# Side-chain recognition between a minibinder and an N-acetyltransferase domain-containing protein

The target is an N-acetyltransferase domain-containing protein.

Target sequence: MVVALQRVPESEKEILRNLYALYLHDLSKFTANIKIGADGFFEYEDLHMLWKNDGITPYFIKMNHSIVGFLLLLERPFLKKENDFGINDIFILNQYKGKGIGKQVIENLLEEKRGQYFVIELIKNVPAVTFWKKVYRELNIKFDERKQIIDDEECLVQTFKI

Starting minibinder: SELEDRLEATLDRLVAALREFARNPDDLSEDFLLDYYDVEVEGFDLIEELEARGERSQNFRLFKMAADAAEELIENNGDSEAFAEFLREYEAQ

Predicted complex (target, then binder):
């Protein structure tokens, strides 16, 4: 199994837009803050800005050269405080879930990019919270966790250093 | 041992939480979810400590089996053949 991150070029922005529509539909189960767009798709607002900011990087997640999901990484200089990295979003297509792809992606990323990380999950998003706690356990990562209200939603904020 | 008794109690708490998830997957309180997240972490921490002491128990396998079944239960919003199979084994002891 070959799992790789490939930076999304702006020329393939529409592929990423389609993946975000699927991801945001899934997230809408857990928050009323995610609403369908005027054309009937869940949309990441201002998607084009991902290619106009240093330190914001969308990646395709590929398995054996096929796109199976995406990851949005935040880093310096976009991040300006104590954290060096933030994993803003990670999404794996349903057909590829439960195969260890998400964990392998995170492991590869953490080996390449060392530093202080944060991750934020909606408390009601049980799949996301359980995914991250499994990753921390299996990679032997010690983390700090606090509850925080963000945009009127109850969230867990997890931080760790690699 | 005291750690083994705690693991057994933690397994019972995990099973109770998973039964409630299966019953009411769309209507679970924040407090319930925070407790559920903590009980799973606690159980694996106990297993790690017991393994470090060279101890083994059927509750290691049962807890791991429950946690694996929980993944399917969560993915399918409360509908899991693996969890039903686990419960039959858990209730048989």

All structures and binding effects described here are predicted by computation, and none has been measured in a laboratory.

## 1. E30T and E75M

Together, E30T and E75M have a positive predicted effect. In the binder's second helix, Glu30 forms a salt bridge with target Lys147 but lies close to the like charge of Glu154. Thr30 gives up the bridge and hydrogen-bonds to Glu154 instead. In the third helix, Glu75 hardly reaches the target, whereas Met75 meets its Lys29, Phe30 and Val126. Relieved repulsion and new nonpolar contact may both contribute. This variant becomes the reference, the best design so far.

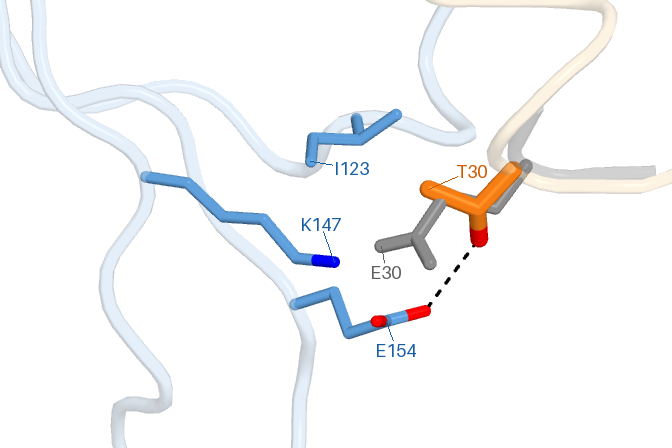
E30T beside target Ile123, Lys147 and Glu154, with the old side chain gray, the new one orange and target residues blue. Only one of the repeated predictions is pictured each time, with dashes for its possible hydrogen bonds; a bond that most other predictions lack is treated as absent in the text.

## 2. L33M and Y37Q

The predicted effect of L33M with Y37Q is strongly negative. In the reference, binder Leu33 rests against target Ile123 and Lys124. One helical turn along, Tyr37 hydrogen-bonds to the target backbone at Ile123 and touches Val126, Val129 and Thr130. The variant yields no reliable binding arrangement, so its contacts cannot be compared. Neither substitution is kept.

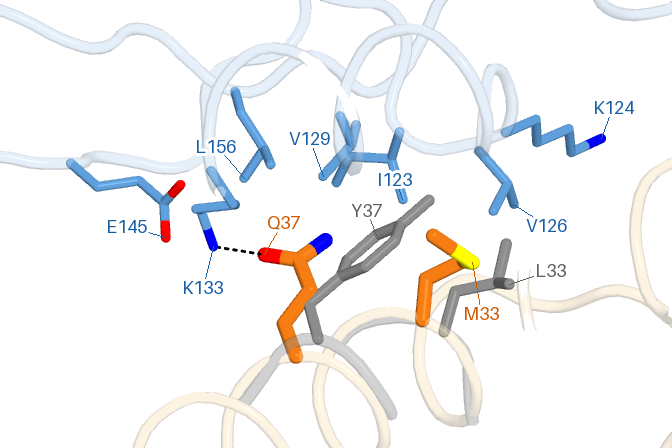
Y37Q and L33M, with target residues including Ile123, Lys124, Val126 and Val129.

## 3. E40H and E71A

E40H and E71A give a negative predicted effect. Binder His40 makes fuller contact with target Thr130 than Glu40 does. However, Glu71 in the third helix lies against target Val126 and Pro127 and hydrogen-bonds to Thr130, while Ala71 only grazes Val126. That loss may outweigh the gain at position 40. The reference stands.

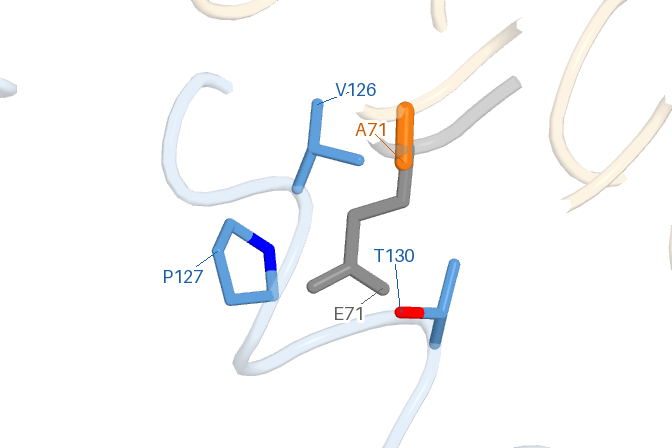
E71A near target Val126, Pro127 and Thr130.

## 4. L33M

On its own, L33M has a strongly negative predicted effect. The binder's methionine keeps contact with target Ile123 but exchanges Lys124 for Val126, which binder Ile74 now also touches. These shifts hardly explain so large a penalty, though branched leucine may fit this surface better than a flexible chain. Leu33 stays.

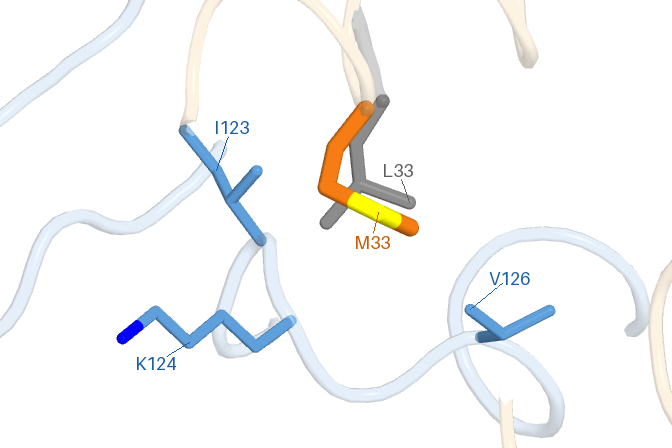
L33M among target Ile123, Lys124 and Val126.

## 5. L33I and F44Y

For L33I with F44Y, the predicted effect is negative. Binder Ile33 retains target Lys124 but loses Ile123, perhaps because its branch sits closer to the backbone. Farther along the helix, Tyr44 lies against target Arg137 as Phe44 does. Binder Tyr37 gains contact with target Leu156, while binder Val41 parts from target Lys133. Both substitutions are dropped.

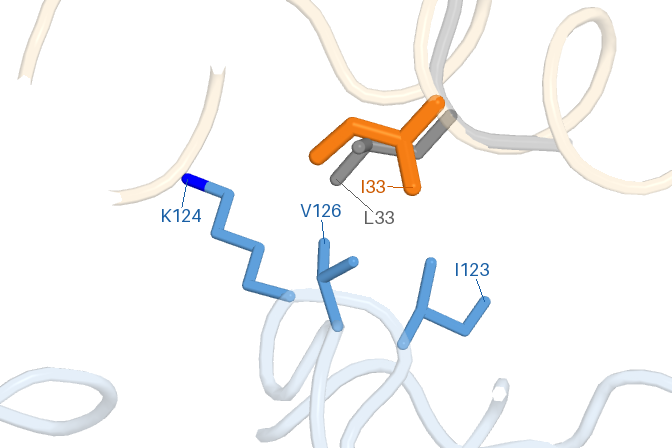
L33I with target Ile123, Lys124 and Val126.

## 6. Y36S and M75D

Combining Y36S and M75D has a strongly negative predicted effect. Binder Tyr36 only brushes target Val126 and Thr130, while Met75 covers the largely nonpolar patch of target Lys29, Phe30 and Val126. A short, charged aspartate would seem ill suited there, but the variant cannot be placed confidently, and either change could be responsible. The reference is unchanged.

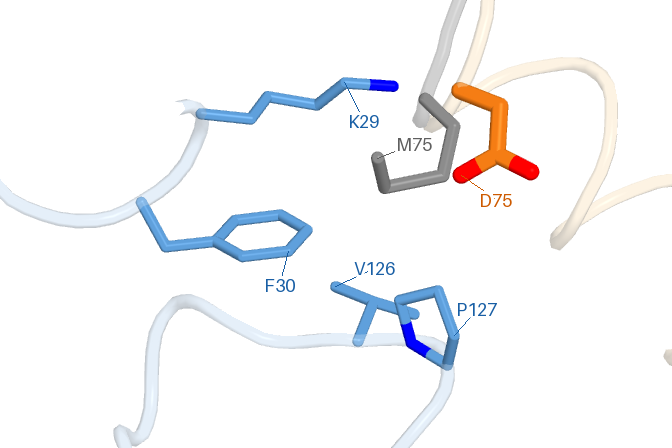
M75D near target Lys29, Phe30, Val126 and Pro127, with the variant superimposed on the earlier design's pose.

## 7. M75R

M75R produces a strongly negative predicted effect. Binder Arg75 still reaches target Lys29 and Phe30 but misses Val126. Elsewhere, binder Tyr37 and Glu71 lose their links to target Thr130, and binder Val41 leaves target Lys133. A positive charge beside the target's Lys29 plausibly unsettles the fit. Met75 is retained.

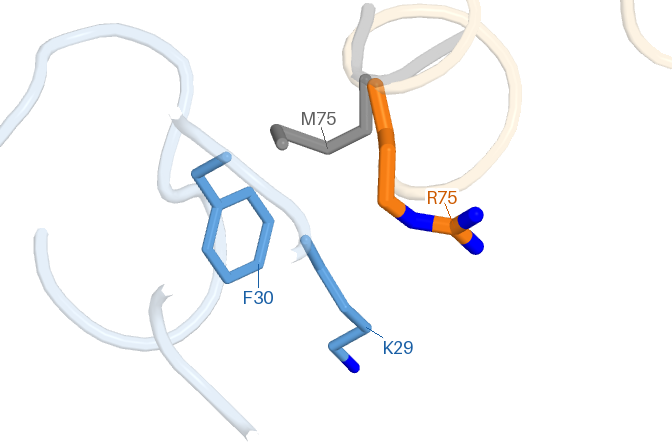
M75R beside target Lys29 and Phe30, with the old binder superimposed on the new pose.

## 8. L34Y and E40F

With L34Y and E40F, the predicted effect is negative. In the binder's second helix, Tyr34 extends leucine's contact with target Ile123 to Lys147 and Leu156, and Phe40 meets target Thr130 and Lys134, where glutamate makes little contact. Binder Met75 also gains a backbone hydrogen bond with target Lys29. These added contacts do not account for the decline, and neither ring is adopted.

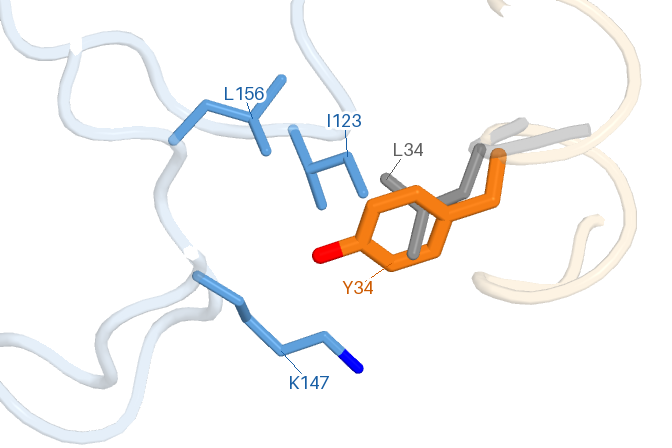
L34Y alongside target Ile123, Lys147 and Leu156.

## 9. T30E and F44E

The pair T30E and F44E is strongly negative in its predicted effect. Binder Glu30 restores the salt bridge with target Lys147, but also the repulsion from Glu154, and lacks threonine's contact with Ile123. Binder Glu44, despite its complementary charge, makes no lasting contact with target Arg137, which the phenylalanine ring touches. Binder Leu34 also loses target Ile123. Forfeited packing may matter more than the recovered bridge. The reference is kept.

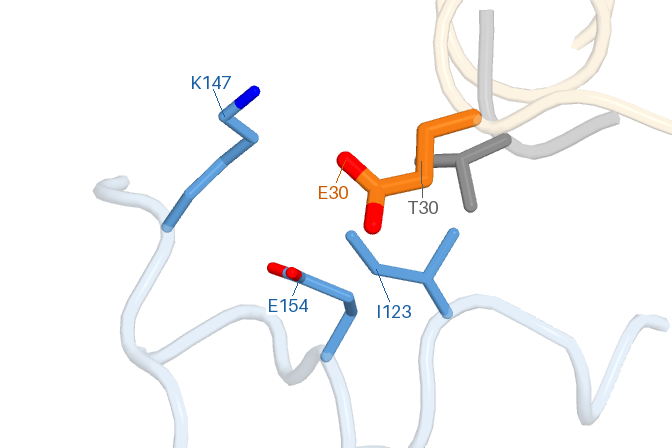
T30E near target Ile123, Lys147 and Glu154.

## 10. L33A and F44D

A negative predicted effect follows from L33A with F44D. The binder's small Ala33 touches target Ile123 but not Lys124. Asp44 stays against target Arg137, although the new salt bridge to that arginine comes from neighboring binder Asp45. The contact from binder Val41 to target Lys133 and the hydrogen bond from binder Glu71 to target Thr130 both disappear. The bridge apparently cannot offset these losses, and the variant is set aside.

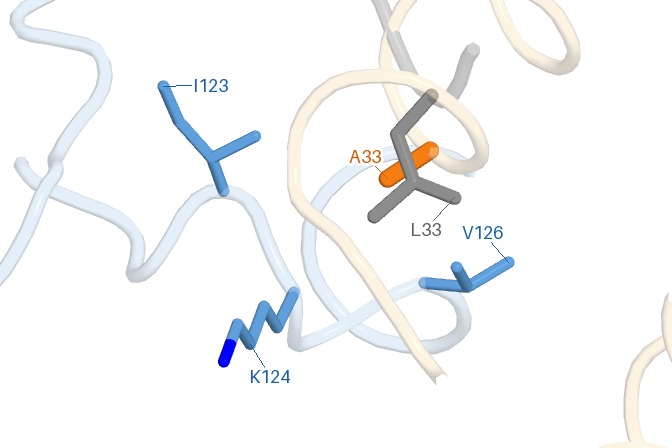
L33A beside target Ile123, Lys124 and Val126.

## 11. Y36S

For Y36S alone, the predicted effect is strongly negative. No dependable pose emerges, although the binder's Tyr36 merely skims target Val126 and Thr130. Serine is small and a poor helix former, so it may weaken the binder's own structure. This substitution is enough to reproduce the outcome of variant 6, which therefore says little about Asp75. It is not kept.

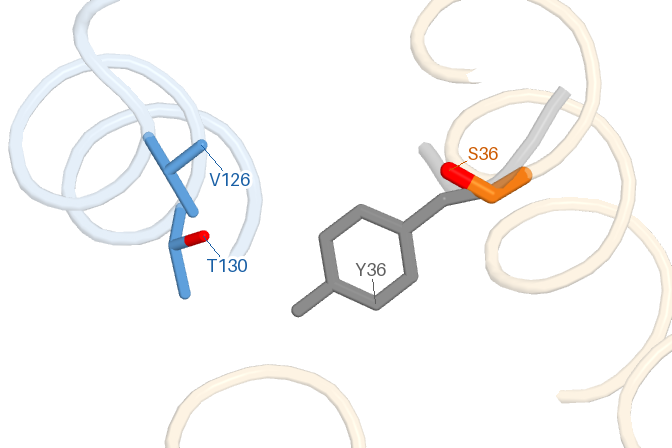
Y36S near target Val126 and Thr130.

## 12. V15I and M75E

V15I with M75E has a strongly negative predicted effect. Position 15, in the binder's first helix, makes no persistent target contact with either side chain. Binder Glu75 abandons target Lys29, Phe30 and Val126 and touches Pro127, which binder Glu71 loses. Vacating methionine's patch is the likelier cause, though an internal effect of Ile15 cannot be excluded. The reference holds.

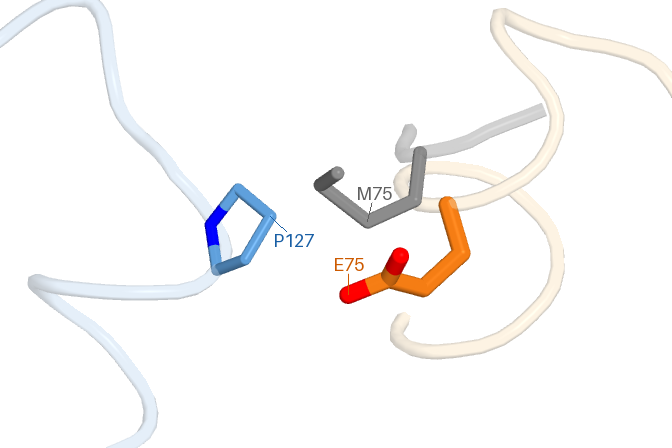
M75E beside target Pro127, with the old binder superimposed on the new pose.

## 13. T30N and Y37I

The predicted effect of T30N and Y37I is strongly negative. The variant has no trustworthy pose, so only the old contacts offer clues. Binder Asn30 lacks the threonine methyl group that may suit target Ile123. Binder Ile37 is nonpolar but has no hydroxyl with which to reproduce tyrosine's hydrogen bond to the target backbone. Both are discarded.

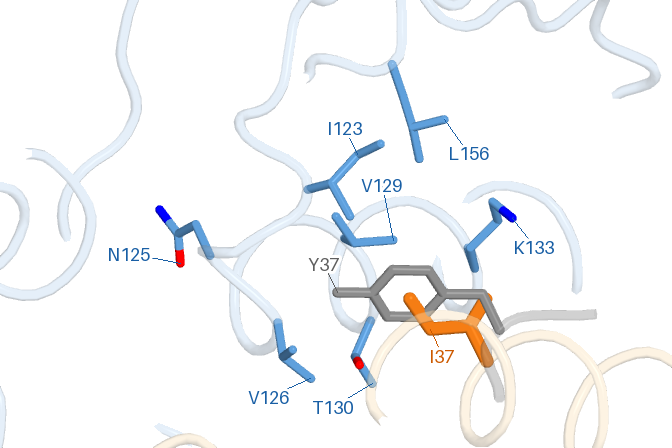
Y37I amid target residues including Ile123, Val126, Val129 and Thr130.

## 14. F44L and M75Y

Pairing F44L with M75Y gives a strongly negative predicted effect. Binder Leu44 preserves contact with target Arg137. Binder Tyr75 meets target Lys29 and Phe30 and adds a backbone hydrogen bond with Lys29, but misses Val126, while binder Glu71 loses target Pro127. The rigid ring may fit less well than methionine, although Leu44 could share the cost. Neither is carried forward.

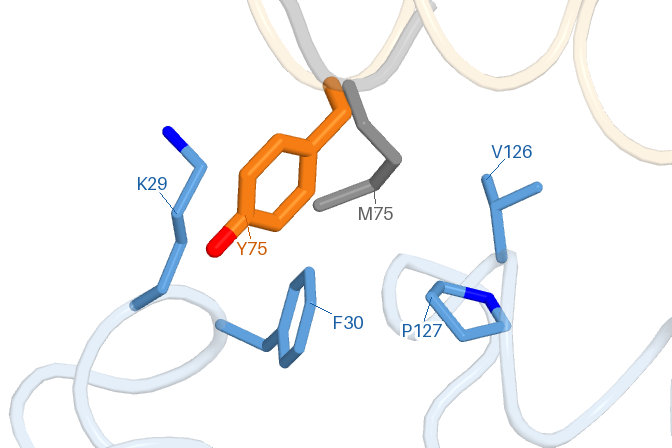
M75Y with target Lys29, Phe30, Val126 and Pro127.

## 15. T30I and V41D

T30I and V41D together have a positive predicted effect. Binder Ile30 sacrifices the hydrogen bond to target Glu154 but touches Lys124 as well as Ile123 and Glu154. Binder Asp41 keeps valine's contact with target Lys133 and adds a salt bridge to it, despite the like charge of nearby Glu145. Binder Tyr37 trades target Thr130 for Leu156. Broader packing, the ion pair or both could explain the gain. This variant is the new reference.

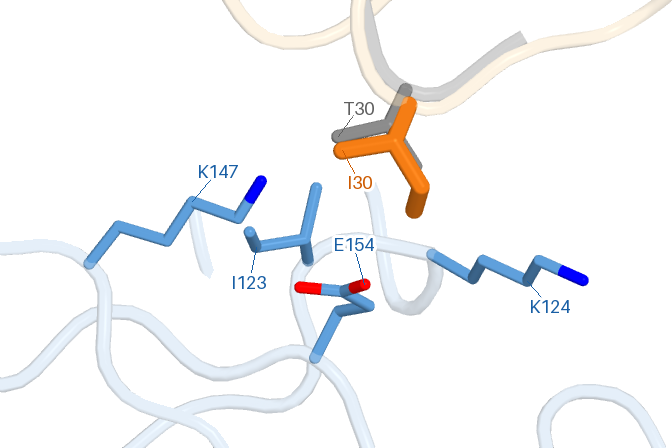
T30I among target Ile123, Lys124, Lys147 and Glu154.

## 16. I30T and Y37Q

For I30T with Y37Q, the predicted effect is strongly negative. Binder Thr30 regains its hydrogen bond to target Glu154 and gives up Lys124. Binder Gln37 touches only target Val129, losing tyrosine's contacts with Val126 and Leu156 and its hydrogen bond to the Ile123 backbone. Because Thr30 is tolerated in an earlier reference, the missing tyrosine is probably the larger loss. Ile30 and Tyr37 remain.

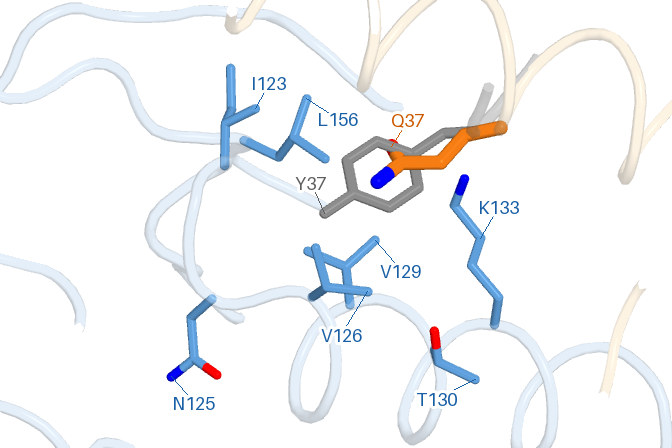
Y37Q amid target residues including Ile123, Val126, Val129 and Leu156.

## 17. L33M and A70S

L33M combined with A70S has a negative predicted effect. Binder Met33 moves to target Val126, leaving Ile123 and Lys124, and binder Met75 loses its own contact with Val126. Position 70, in the third helix, has no stable target contact as alanine or serine. The result agrees with the cost of L33M alone, though it is milder here. The reference is retained.

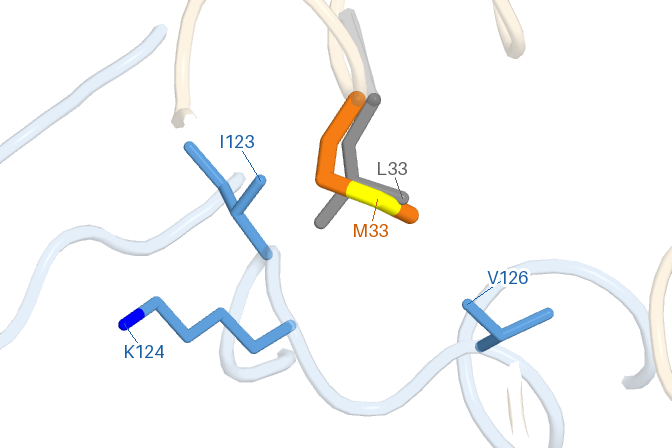
L33M near target Ile123, Lys124 and Val126.

## 18. Y36L

With Y36L, the predicted effect is positive. Binder Leu36 makes no sustained target contact, where tyrosine lightly touches Val126 and Thr130. Binder Leu33 gains target Val126 as Tyr37 loses it, and binder Glu71 no longer hydrogen-bonds to target Thr130. The contacts offer no clear explanation. Leucine, unlike serine, favors helices and is bulky and nonpolar, so it may support the binder's fold. This variant becomes the reference.

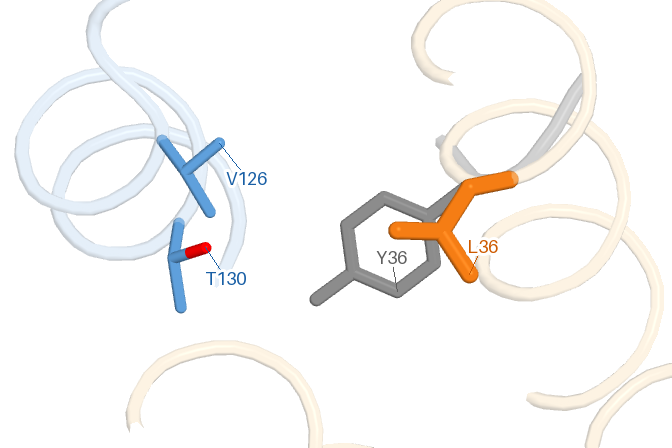
Y36L beside target Val126 and Thr130.

## What the predictions favor

Variant 18 is the best design overall, differing from the start by E30I, Y36L, V41D and E75M. The combined predicted effect is strongly positive, and the interface is modelled with confidence.

Final minibinder: SELEDRLEATLDRLVAALREFARNPDDLSIDFLLDLYDVEDEGFDLIEELEARGERSQNFRLFKMAADAAEELIMNNGDSEAFAEFLREYEAQ

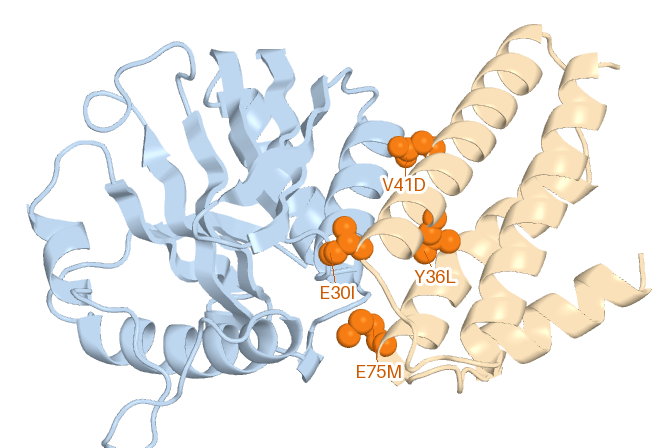
The whole final complex, with the target pale blue, the binder pale orange and side chains that differ from the start as orange spheres.

The predictions favor a nonpolar face on the binder's second helix, with Ile30, Leu33 and Leu34 gathered around target Ile123. Leucine appears to be the preferred shape at position 33. Binder Tyr37 joins a hydrogen bond to the target's Ile123 backbone with packing against Val129 and Leu156. Every variant lacking it fares much worse, although it is never replaced alone.

Farther along that helix, the favored design pairs an acidic Asp41 with target Lys133 and lays the aromatic Phe44 against target Arg137. On the binder's third helix, long Glu71 reaches target Val126 and Pro127, and flexible, uncharged Met75 meets target Lys29, Phe30 and Pro127. Evidence for most of these choices comes from paired substitutions. Binder position 36 prefers leucine even without steady target contact.

The clearest things to avoid in the binder are methionine at 33, serine at 36 and arginine at 75. With less certainty, the predictions also discourage an acid at 30 beside target Glu154, acids at 44 or 75, and aromatic rings added at 34, 40 or 75, where new contacts bring no predicted gain in binding.